The surface this nanobody covers is a largely helical face of a darcynin family protein from Streptomycetaceae. Exposed hydrophobic side chains lie beside a cluster of charged ones, with a strand at the edge.

Target: MTYTILLTCDFAPSWLAFSRAERKRYRAEHVLPVFARHAGRITARFYDSESFHAEFSDLIRLETERLEHYFLLIEELRDCPLLVEGHVELRESFIAVENGYRVIPEAVLGTPTDTAARRSTDKELI

Starting nanobody: QVQLVESGGGLVQPGGSLRLSCAASGITLEGTSMGWYRQAPGKQRELVARSRFDGTLYYADSVKGRFTISRDNDKSTVYLQMNSLKPEDTAVYYCNIREYNMEYVTVRESWGQGTQVTVSS

Predicted structure:
Amino acid sequence: MTYTILLTCDFAPSWLAFSRAERKRYRAEHVLPVFARHAGRITARFYDSESFHAEFSDLIRLETERLEHYFLLIEELRDCPLLVEGHVELRESFIAVENGYRVIPEAVLGTPTDTAARRSTDKELI
Amino acid sequence: QVQLVESGGGLVQPGGSLRLSCAASGITLEGTSMGWYRQAPGKQRELVARSRFDGTLYYADSVKGRFTISRDNDKSTVYLQMNSLKPEDTAVYYCNIREYNMEYVTVRESWGQGTQVTVSS
């Protein structure tokens, strides 16, 4: 069974106030190592929006065979200084699984606009 | 609803010890992730220790060897044993619990109100 999770990144003014070099260093020192530690268990793809000004992806697509690996990744990521200090917030925007009727609640599918709690499969063309 | 109440803070001399407790109500601790954070005046909040849902433990480098996180699931209580305290450990300490839902792939996070620890020379 393969889980696909999309995470949306929200950037606080404090993050945007860092210099480009500082954001790049912060990412390399605190963020990328988290993903590297999970590379054998989770595939991560990083996506930037047209309005790229944060030196960090707006959207992260994760794939894993075991949900526990996602939870360990997200726990480590939420505990890195970037998130603990409130410079970036992560929000789940999409979750898909082989047996989707159990993990895609009606409210997520029926959220027409929104930004939070919304799930979408359109990028995957499922 | 989940409520977290920290206790055990206070004033202590350098080199002393304190044991913080976090009593949780409205939640079963089995399978949760539990952590202690601290924040000193004018500083950013930092993670001190975490007992993850898979049983692994994390400690910040500044506290390794001195602090021990533990849990008592039967009493719904999380502990932080703090030994060899230093002035730089002075902060408000917060209990944190993350509850993971495997069916909906969600996490619910709860915070305590904090307990003051002061290490005064």

All structures here, and all verdicts on whether binding rises, falls or holds, come from computation rather than measurement. Numbering runs sequentially along each chain, not by an antibody scheme. Mutated residues always belong to the binder, and the partners they touch to the target. Each variant is built on, and compared with, the best design so far: the incumbent.

The first variant combines R50E and R52M in CDR2. Arg50 forms salt bridges with the target's Glu75 and Asp79, and Arg52 rests against Glu75. The result is a large predicted loss, with no reliable binding pose. Removing both positive charges and placing a carboxylate beside an acidic patch probably turns attraction into repulsion.

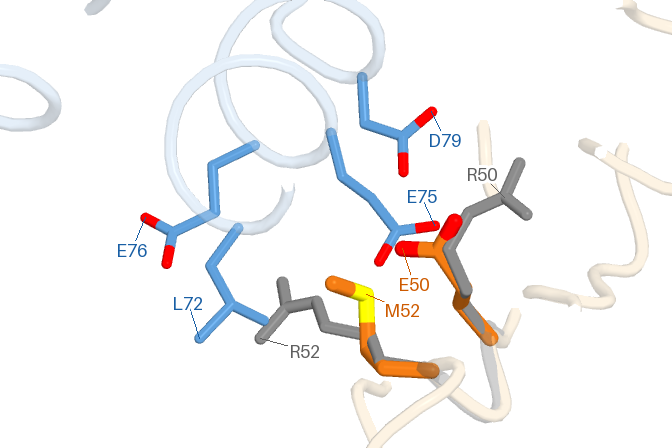
R50E and R52M overlaid on the earlier pose near Glu75 and Asp79, with old side chains gray, new ones orange and target residues blue. These views use one predicted model apiece and draw its polar contacts as dashes; a bond that most other predictions lack is treated as absent in the text.

Next come R50Q and R98I. Like Arg50, Arg98 in CDR3 pairs with both Glu75 and Asp79. This variant underperforms badly in silico and cannot be placed with confidence. Neither replacement is charged, which suggests that the acidic patch needs positive partners.

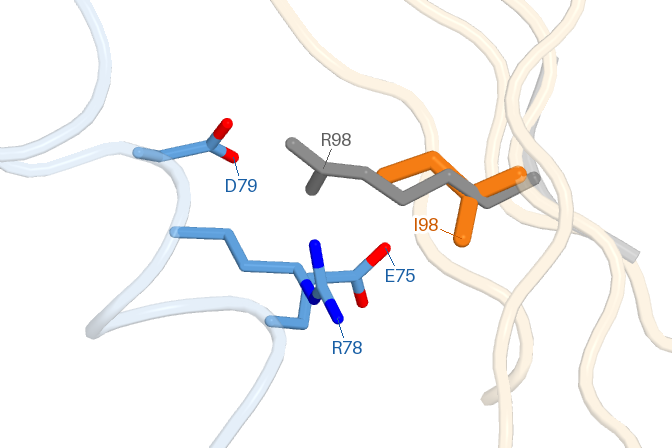
R98I overlaid on the earlier pose beside Glu75, Arg78 and Asp79.

F53Y alters a CDR2 ring lying against Phe71 and Leu72, while N101R replaces a CDR3 residue that only grazes Phe71. Together they are predicted to be neutral. Tyr53 keeps Phe71, leaves Leu72 and gains a backbone hydrogen bond to Glu75, while Arg101 stays peripheral. The binder's Arg98 loses its Glu75 salt bridge, so gains and losses may cancel.

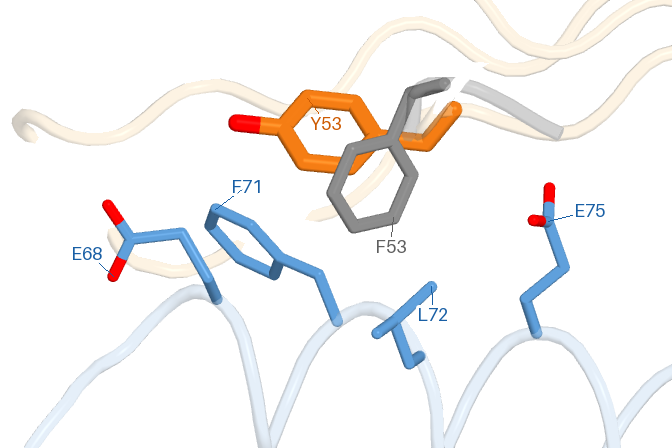
F53Y with Glu68, Phe71, Leu72 and Glu75.

Y100F and E109D both fall in CDR3, where Tyr100 packs against Phe71 and Glu75 and Glu109 has no steady partner. The pair is predicted to strengthen binding and becomes the incumbent. Phe100 keeps the same contacts without the hydroxyl, and the shorter Asp109 forms a salt bridge with Arg78. The binder's Arg52 also pairs with Glu76, and its Val107 reaches Phe71. The new charge pairs plausibly help, though neither mutation is tested alone.

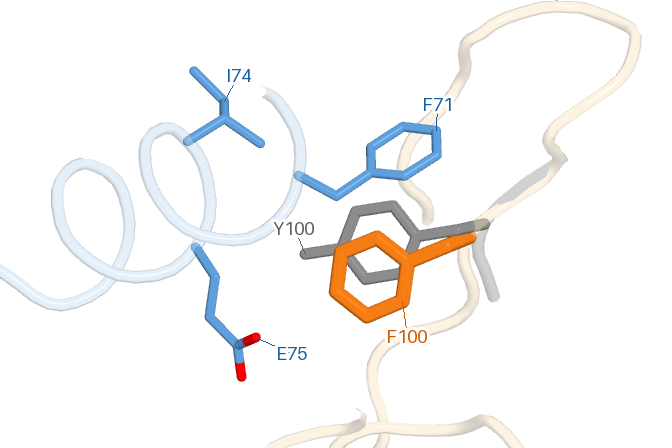
Y100F with Phe71, Ile74 and Glu75.

The following variant carries S33V, F53I and T106A. Ser33 in CDR1 hydrogen-bonds to Glu75, Phe53 now touches Glu68, Phe71 and Leu72, and Thr106 brushes Phe71. These mutations are expected to hurt. Val33 cannot make the serine's hydrogen bond, Ile53 contacts Leu72 and Glu75 but not Phe71, and Ala106 stays marginal. The binder's Arg50 also loses its Glu75 salt bridge. The cost may be spread across these changes.

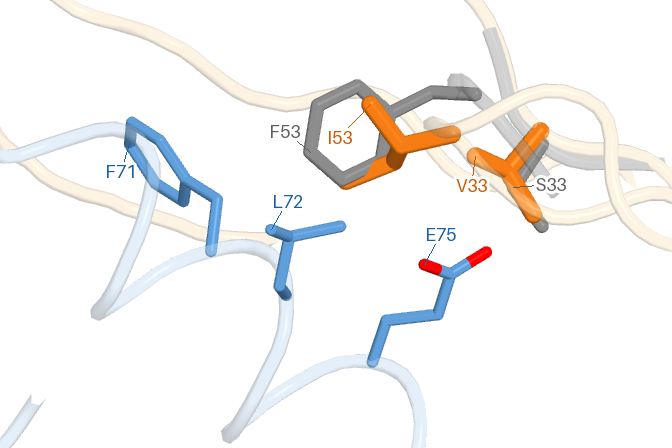
F53I and S33V near Phe71, Leu72 and Glu75, with the old binder overlaid on the new pose.

R50Y, F100L and R108S replace, respectively, the arginine bridging Glu75 and Asp79, the ring against Phe71 and Glu75, and an arginine with no stable contact. The combination is predicted to be strongly deleterious, and no trustworthy pose emerges. Tyrosine cannot replace Arg50's charge, a likely cause, although the smaller Leu100 may contribute.

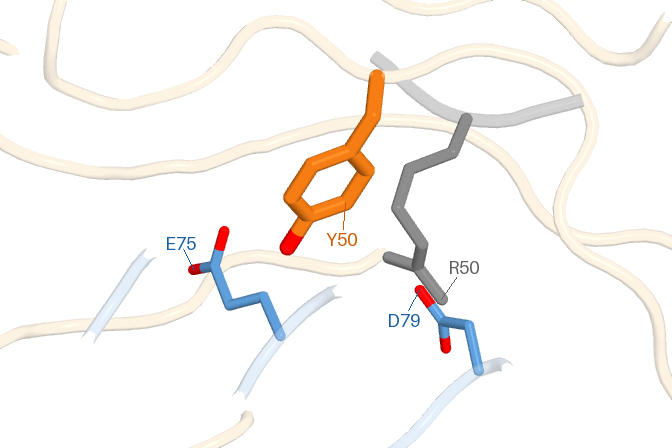
R50Y beside Glu75 and Asp79.

R98S, F100M and N101D are all in CDR3. In the incumbent, Arg98 pairs with Asp79, hydrogen-bonds to the Glu75 backbone and lies against the like-charged Arg78. Phe100 covers Phe71 and Glu75, and Asn101 skims Phe71. The outcome is a predicted loss. Met100 and Asp101 keep their predecessors' contacts, but Ser98 hardly reaches the target. The pose shifts, and the binder's Tyr37 loses its hydrogen bond to Asp79. Serine is probably too short to stand in for arginine, besides lacking its charge.

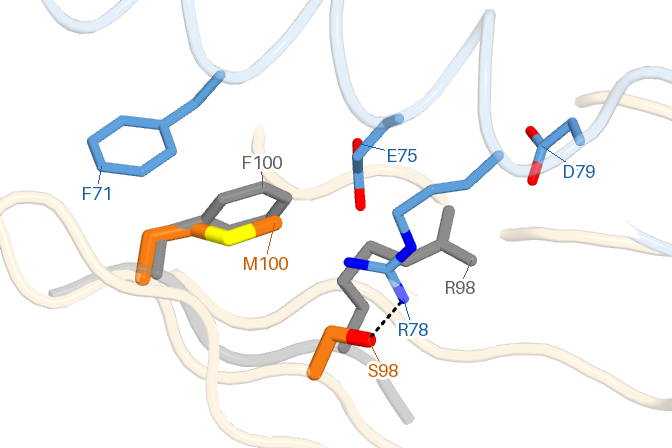
R98S and F100M with Phe71, Glu75, Arg78 and Asp79.

M102Y and V107I enlarge CDR3 side chains: Met102 sits on Leu67, Glu68 and Phe71, and Val107 on Phe71 and Arg78. Predicted binding is essentially unchanged, so the incumbent stays. Tyr102 keeps the same partners and Ile107 adds Ile74, while the binder's Arg98 and Phe100 give up some packing. There seems to be room for the extra bulk, with no net reward here.

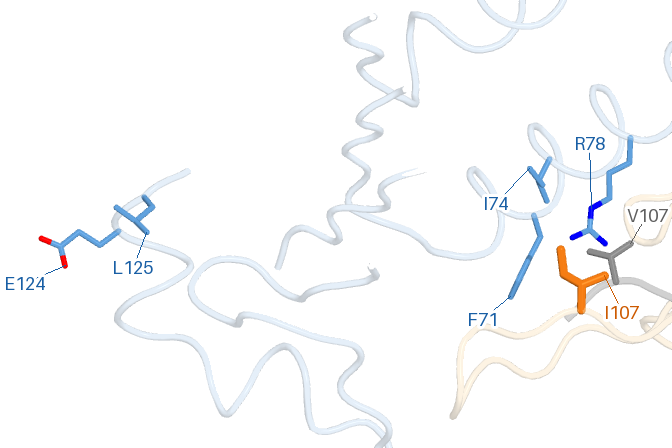
V107I with Phe71, Ile74 and Arg78.

Another variant joins S33G, M34T and F53L. Ser33 bonds to Glu75, Met34 has no steady contact, and Phe53 lies against Glu68, Phe71 and Leu72. In silico it matches the incumbent. In a shifted pose, Gly33 drops the hydrogen bond, Thr34 remains out of contact, and Leu53 holds Phe71 while its backbone bonds to Glu75. The binder's Arg50 loses its Glu75 salt bridge, as it does in the S33V variant, so that change alone is unlikely to explain the earlier predicted loss.

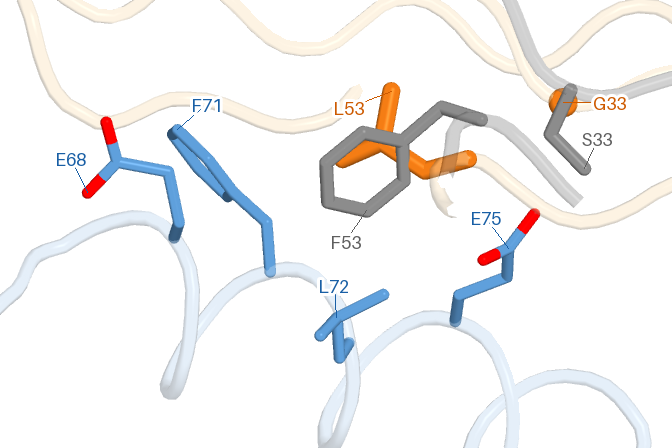
F53L and S33G with Glu68, Phe71, Leu72 and Glu75.

R50Q is then paired with V107I, changing the partner of Glu75 and Asp79 along with the valine on Phe71 and Arg78. This is predicted to weaken binding sharply. Gln50 hydrogen-bonds to Glu75 but leaves Asp79, and Ile107 packs against Phe71 and Ile74. Since V107I is tolerated alongside M102Y, suspicion falls on R50Q: a neutral hydrogen bond seems a poor substitute for arginine's charge.

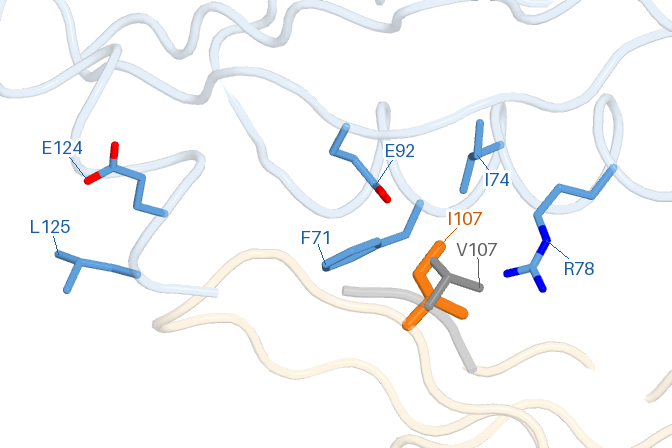
V107I with Phe71, Ile74, Arg78 and Glu92.

R50Y, F53I and D54Y rework CDR2, where Arg50 meets the acidic patch, Phe53 touches Glu68, Phe71 and Leu72, and Asp54 leans on Leu72. The variant falls far below the incumbent in silico, without a dependable pose. More hydrophobic surface apparently cannot make up for Arg50, though the individual effects cannot be separated.

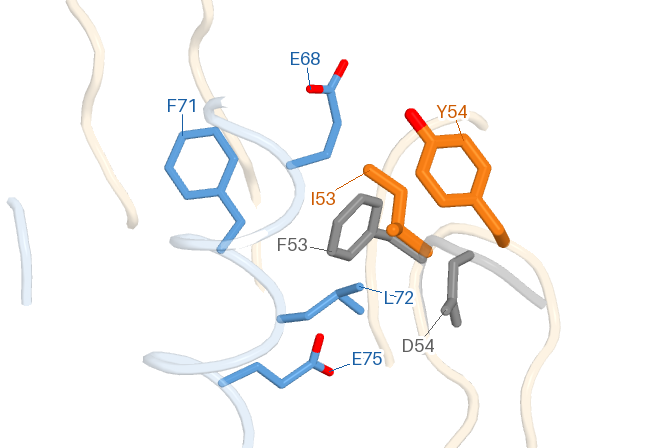
F53I and D54Y overlaid on the earlier pose near Glu68, Phe71, Leu72 and Glu75.

E30S removes a CDR1 charge with no steady partner. It comes with F53L, at the ring on Glu68, Phe71 and Leu72, and M102Y, at the methionine on Leu67, Glu68 and Phe71. This variant outperforms the incumbent in silico and replaces it. The pose shifts, Leu53 packs against Leu72 and bonds through its backbone to Glu75, and Tyr102 keeps the methionine's partners. The binder's Arg50 now pairs only with Asp79. Ser30 makes no contact, but shedding negative charge may suit an acidic surface. F53L and M102Y each appear earlier in neutral variants, and the contacts do not clearly explain the predicted gain.

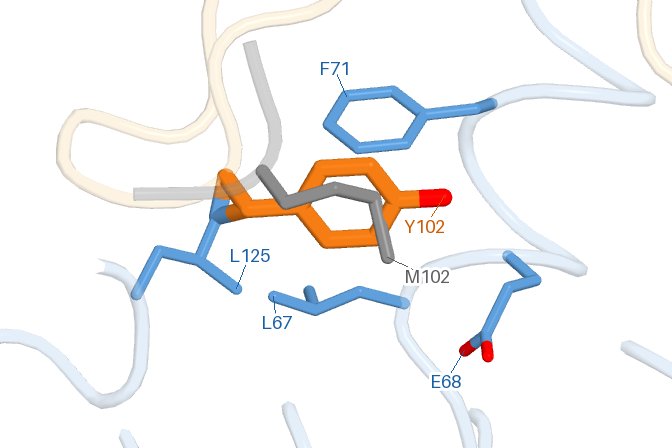
M102Y with Leu67, Glu68 and Phe71.

R52K shortens the side chain that touches Glu75 and pairs with Glu76, and Y102V removes the ring on Leu67, Glu68 and Phe71. The predicted effect is neutral, and neither is kept. Lys52 retains only Glu75 and Val102 only Phe71, which suggests that the outlying contacts are dispensable.

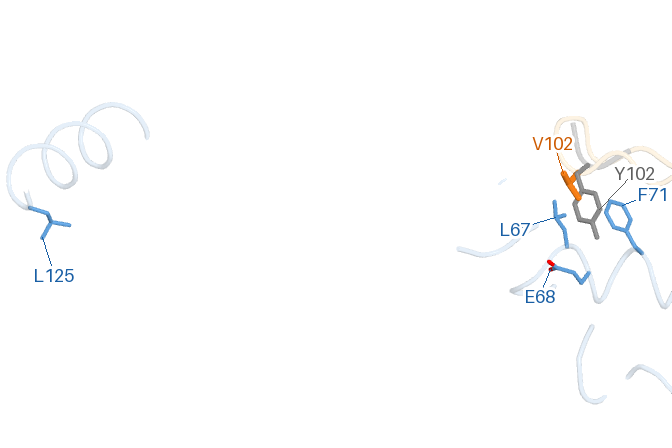
Y102V with Leu67, Glu68 and Phe71.

R50Q, Y102V and Y104Q follow. Arg50 pairs with Asp79, Tyr102 covers Leu67, Glu68 and Phe71, and Tyr104 just brushes Ile95. A large loss is predicted, and the pose becomes uncertain. With Y102V tolerated in the previous variant and Tyr104 marginal, the missing arginine is again the likeliest cause.

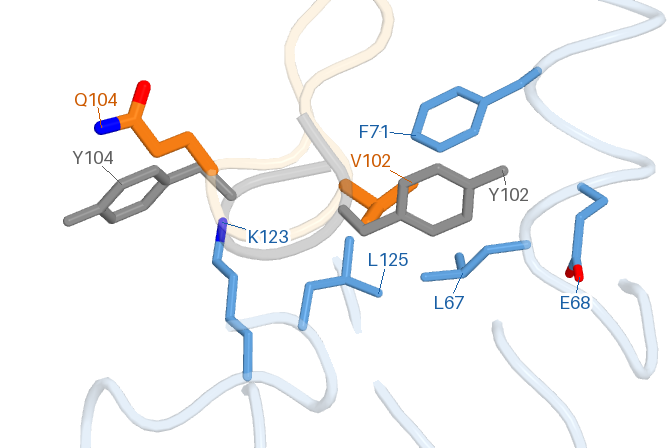
Y102V and Y104Q overlaid on the earlier pose near Leu67, Glu68 and Phe71.

R98Q, F100D and V105A change the CDR3 residues that meet, in turn, Glu75, Arg78 and Asp79; Phe71 and Glu75; and Leu67, Tyr70 and Ile95. They are predicted to be deleterious. Gln98 only grazes Arg78, Asp100 keeps just Phe71, and Ala105 loses Leu67. The binder's Tyr37 again lets go of Asp79. Trading a positive charge for a negative one near the acidic patch probably hurts, as may the thinner packing.

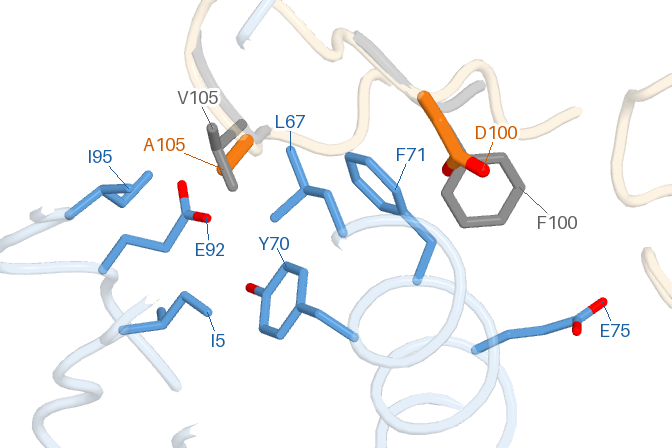
V105A and F100D with Leu67, Tyr70, Phe71, Glu75 and Ile95.

M34Q, R52K and V105P replace a methionine with no steady contact, the arginine on Glu75 and Glu76, and the valine on Leu67, Tyr70 and Ile95. The set is predicted to be beneficial and becomes the incumbent. As the pose shifts, Pro105 settles against Leu67 and Phe94, Lys52 barely meets Glu75, and Gln34 stays out of contact. The binder's Leu53 picks up Phe71, and its Arg98 regains a salt bridge with Glu75. Proline may stiffen CDR3 in a favorable shape, but no variant isolates it.

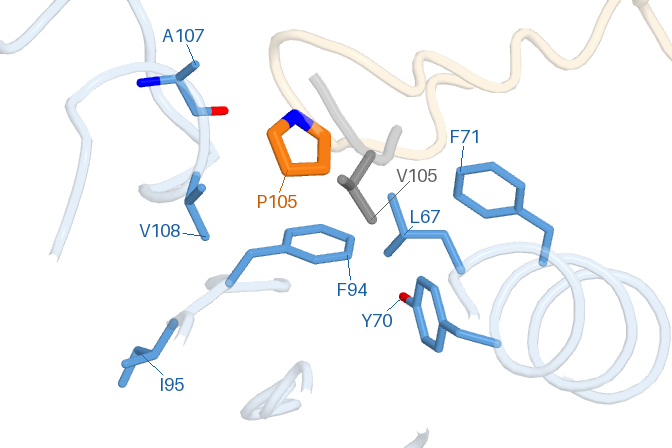
V105P with Leu67, Tyr70, Phe71, Phe94 and Ile95.

This design is the overall best, a large predicted gain over the start with a confidently modelled interface. It carries E30S, M34Q, R52K, F53L, Y100F, M102Y, V105P and E109D.

Final nanobody: QVQLVESGGGLVQPGGSLRLSCAASGITLSGTSQGWYRQAPGKQRELVARSKLDGTLYYADSVKGRFTISRDNDKSTVYLQMNSLKPEDTAVYYCNIREFNYEYPTVRDSWGQGTQVTVSS

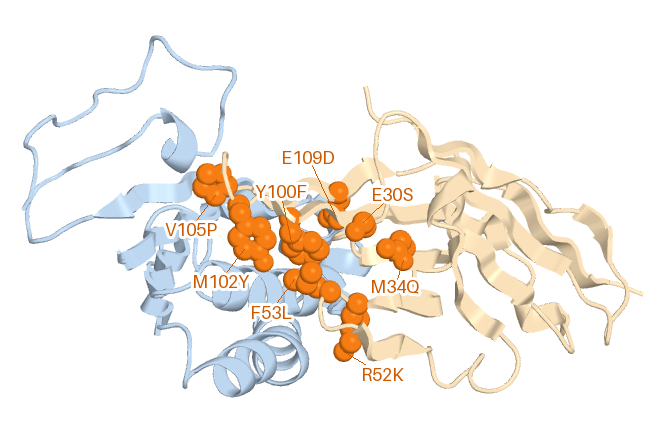
The final complex, with the target pale blue, the binder pale orange and side chains that differ from the start as orange spheres.

Above all, the predictions favor positive charge facing the target's Glu75 and Asp79. Every variant replacing the binder's Arg50 shows a large predicted loss, and every variant replacing Arg98 underperforms, although other mutations always accompany them. The binder's Ser33 and Tyr37 add hydrogen bonds to this patch, and its Asp109 complements the target's Arg78.

Around the target's Phe71 and Leu67, the predictions favor largely nonpolar side chains: Leu53, Phe100, Tyr102, Pro105 and Val107 on the binder. Positions 53, 102 and 107 accept more than one size, and position 52 accepts lysine. The changes to avoid are neutral or acidic replacements for Arg50 or Arg98 and, less certainly, loss of the aromatic ring at position 100.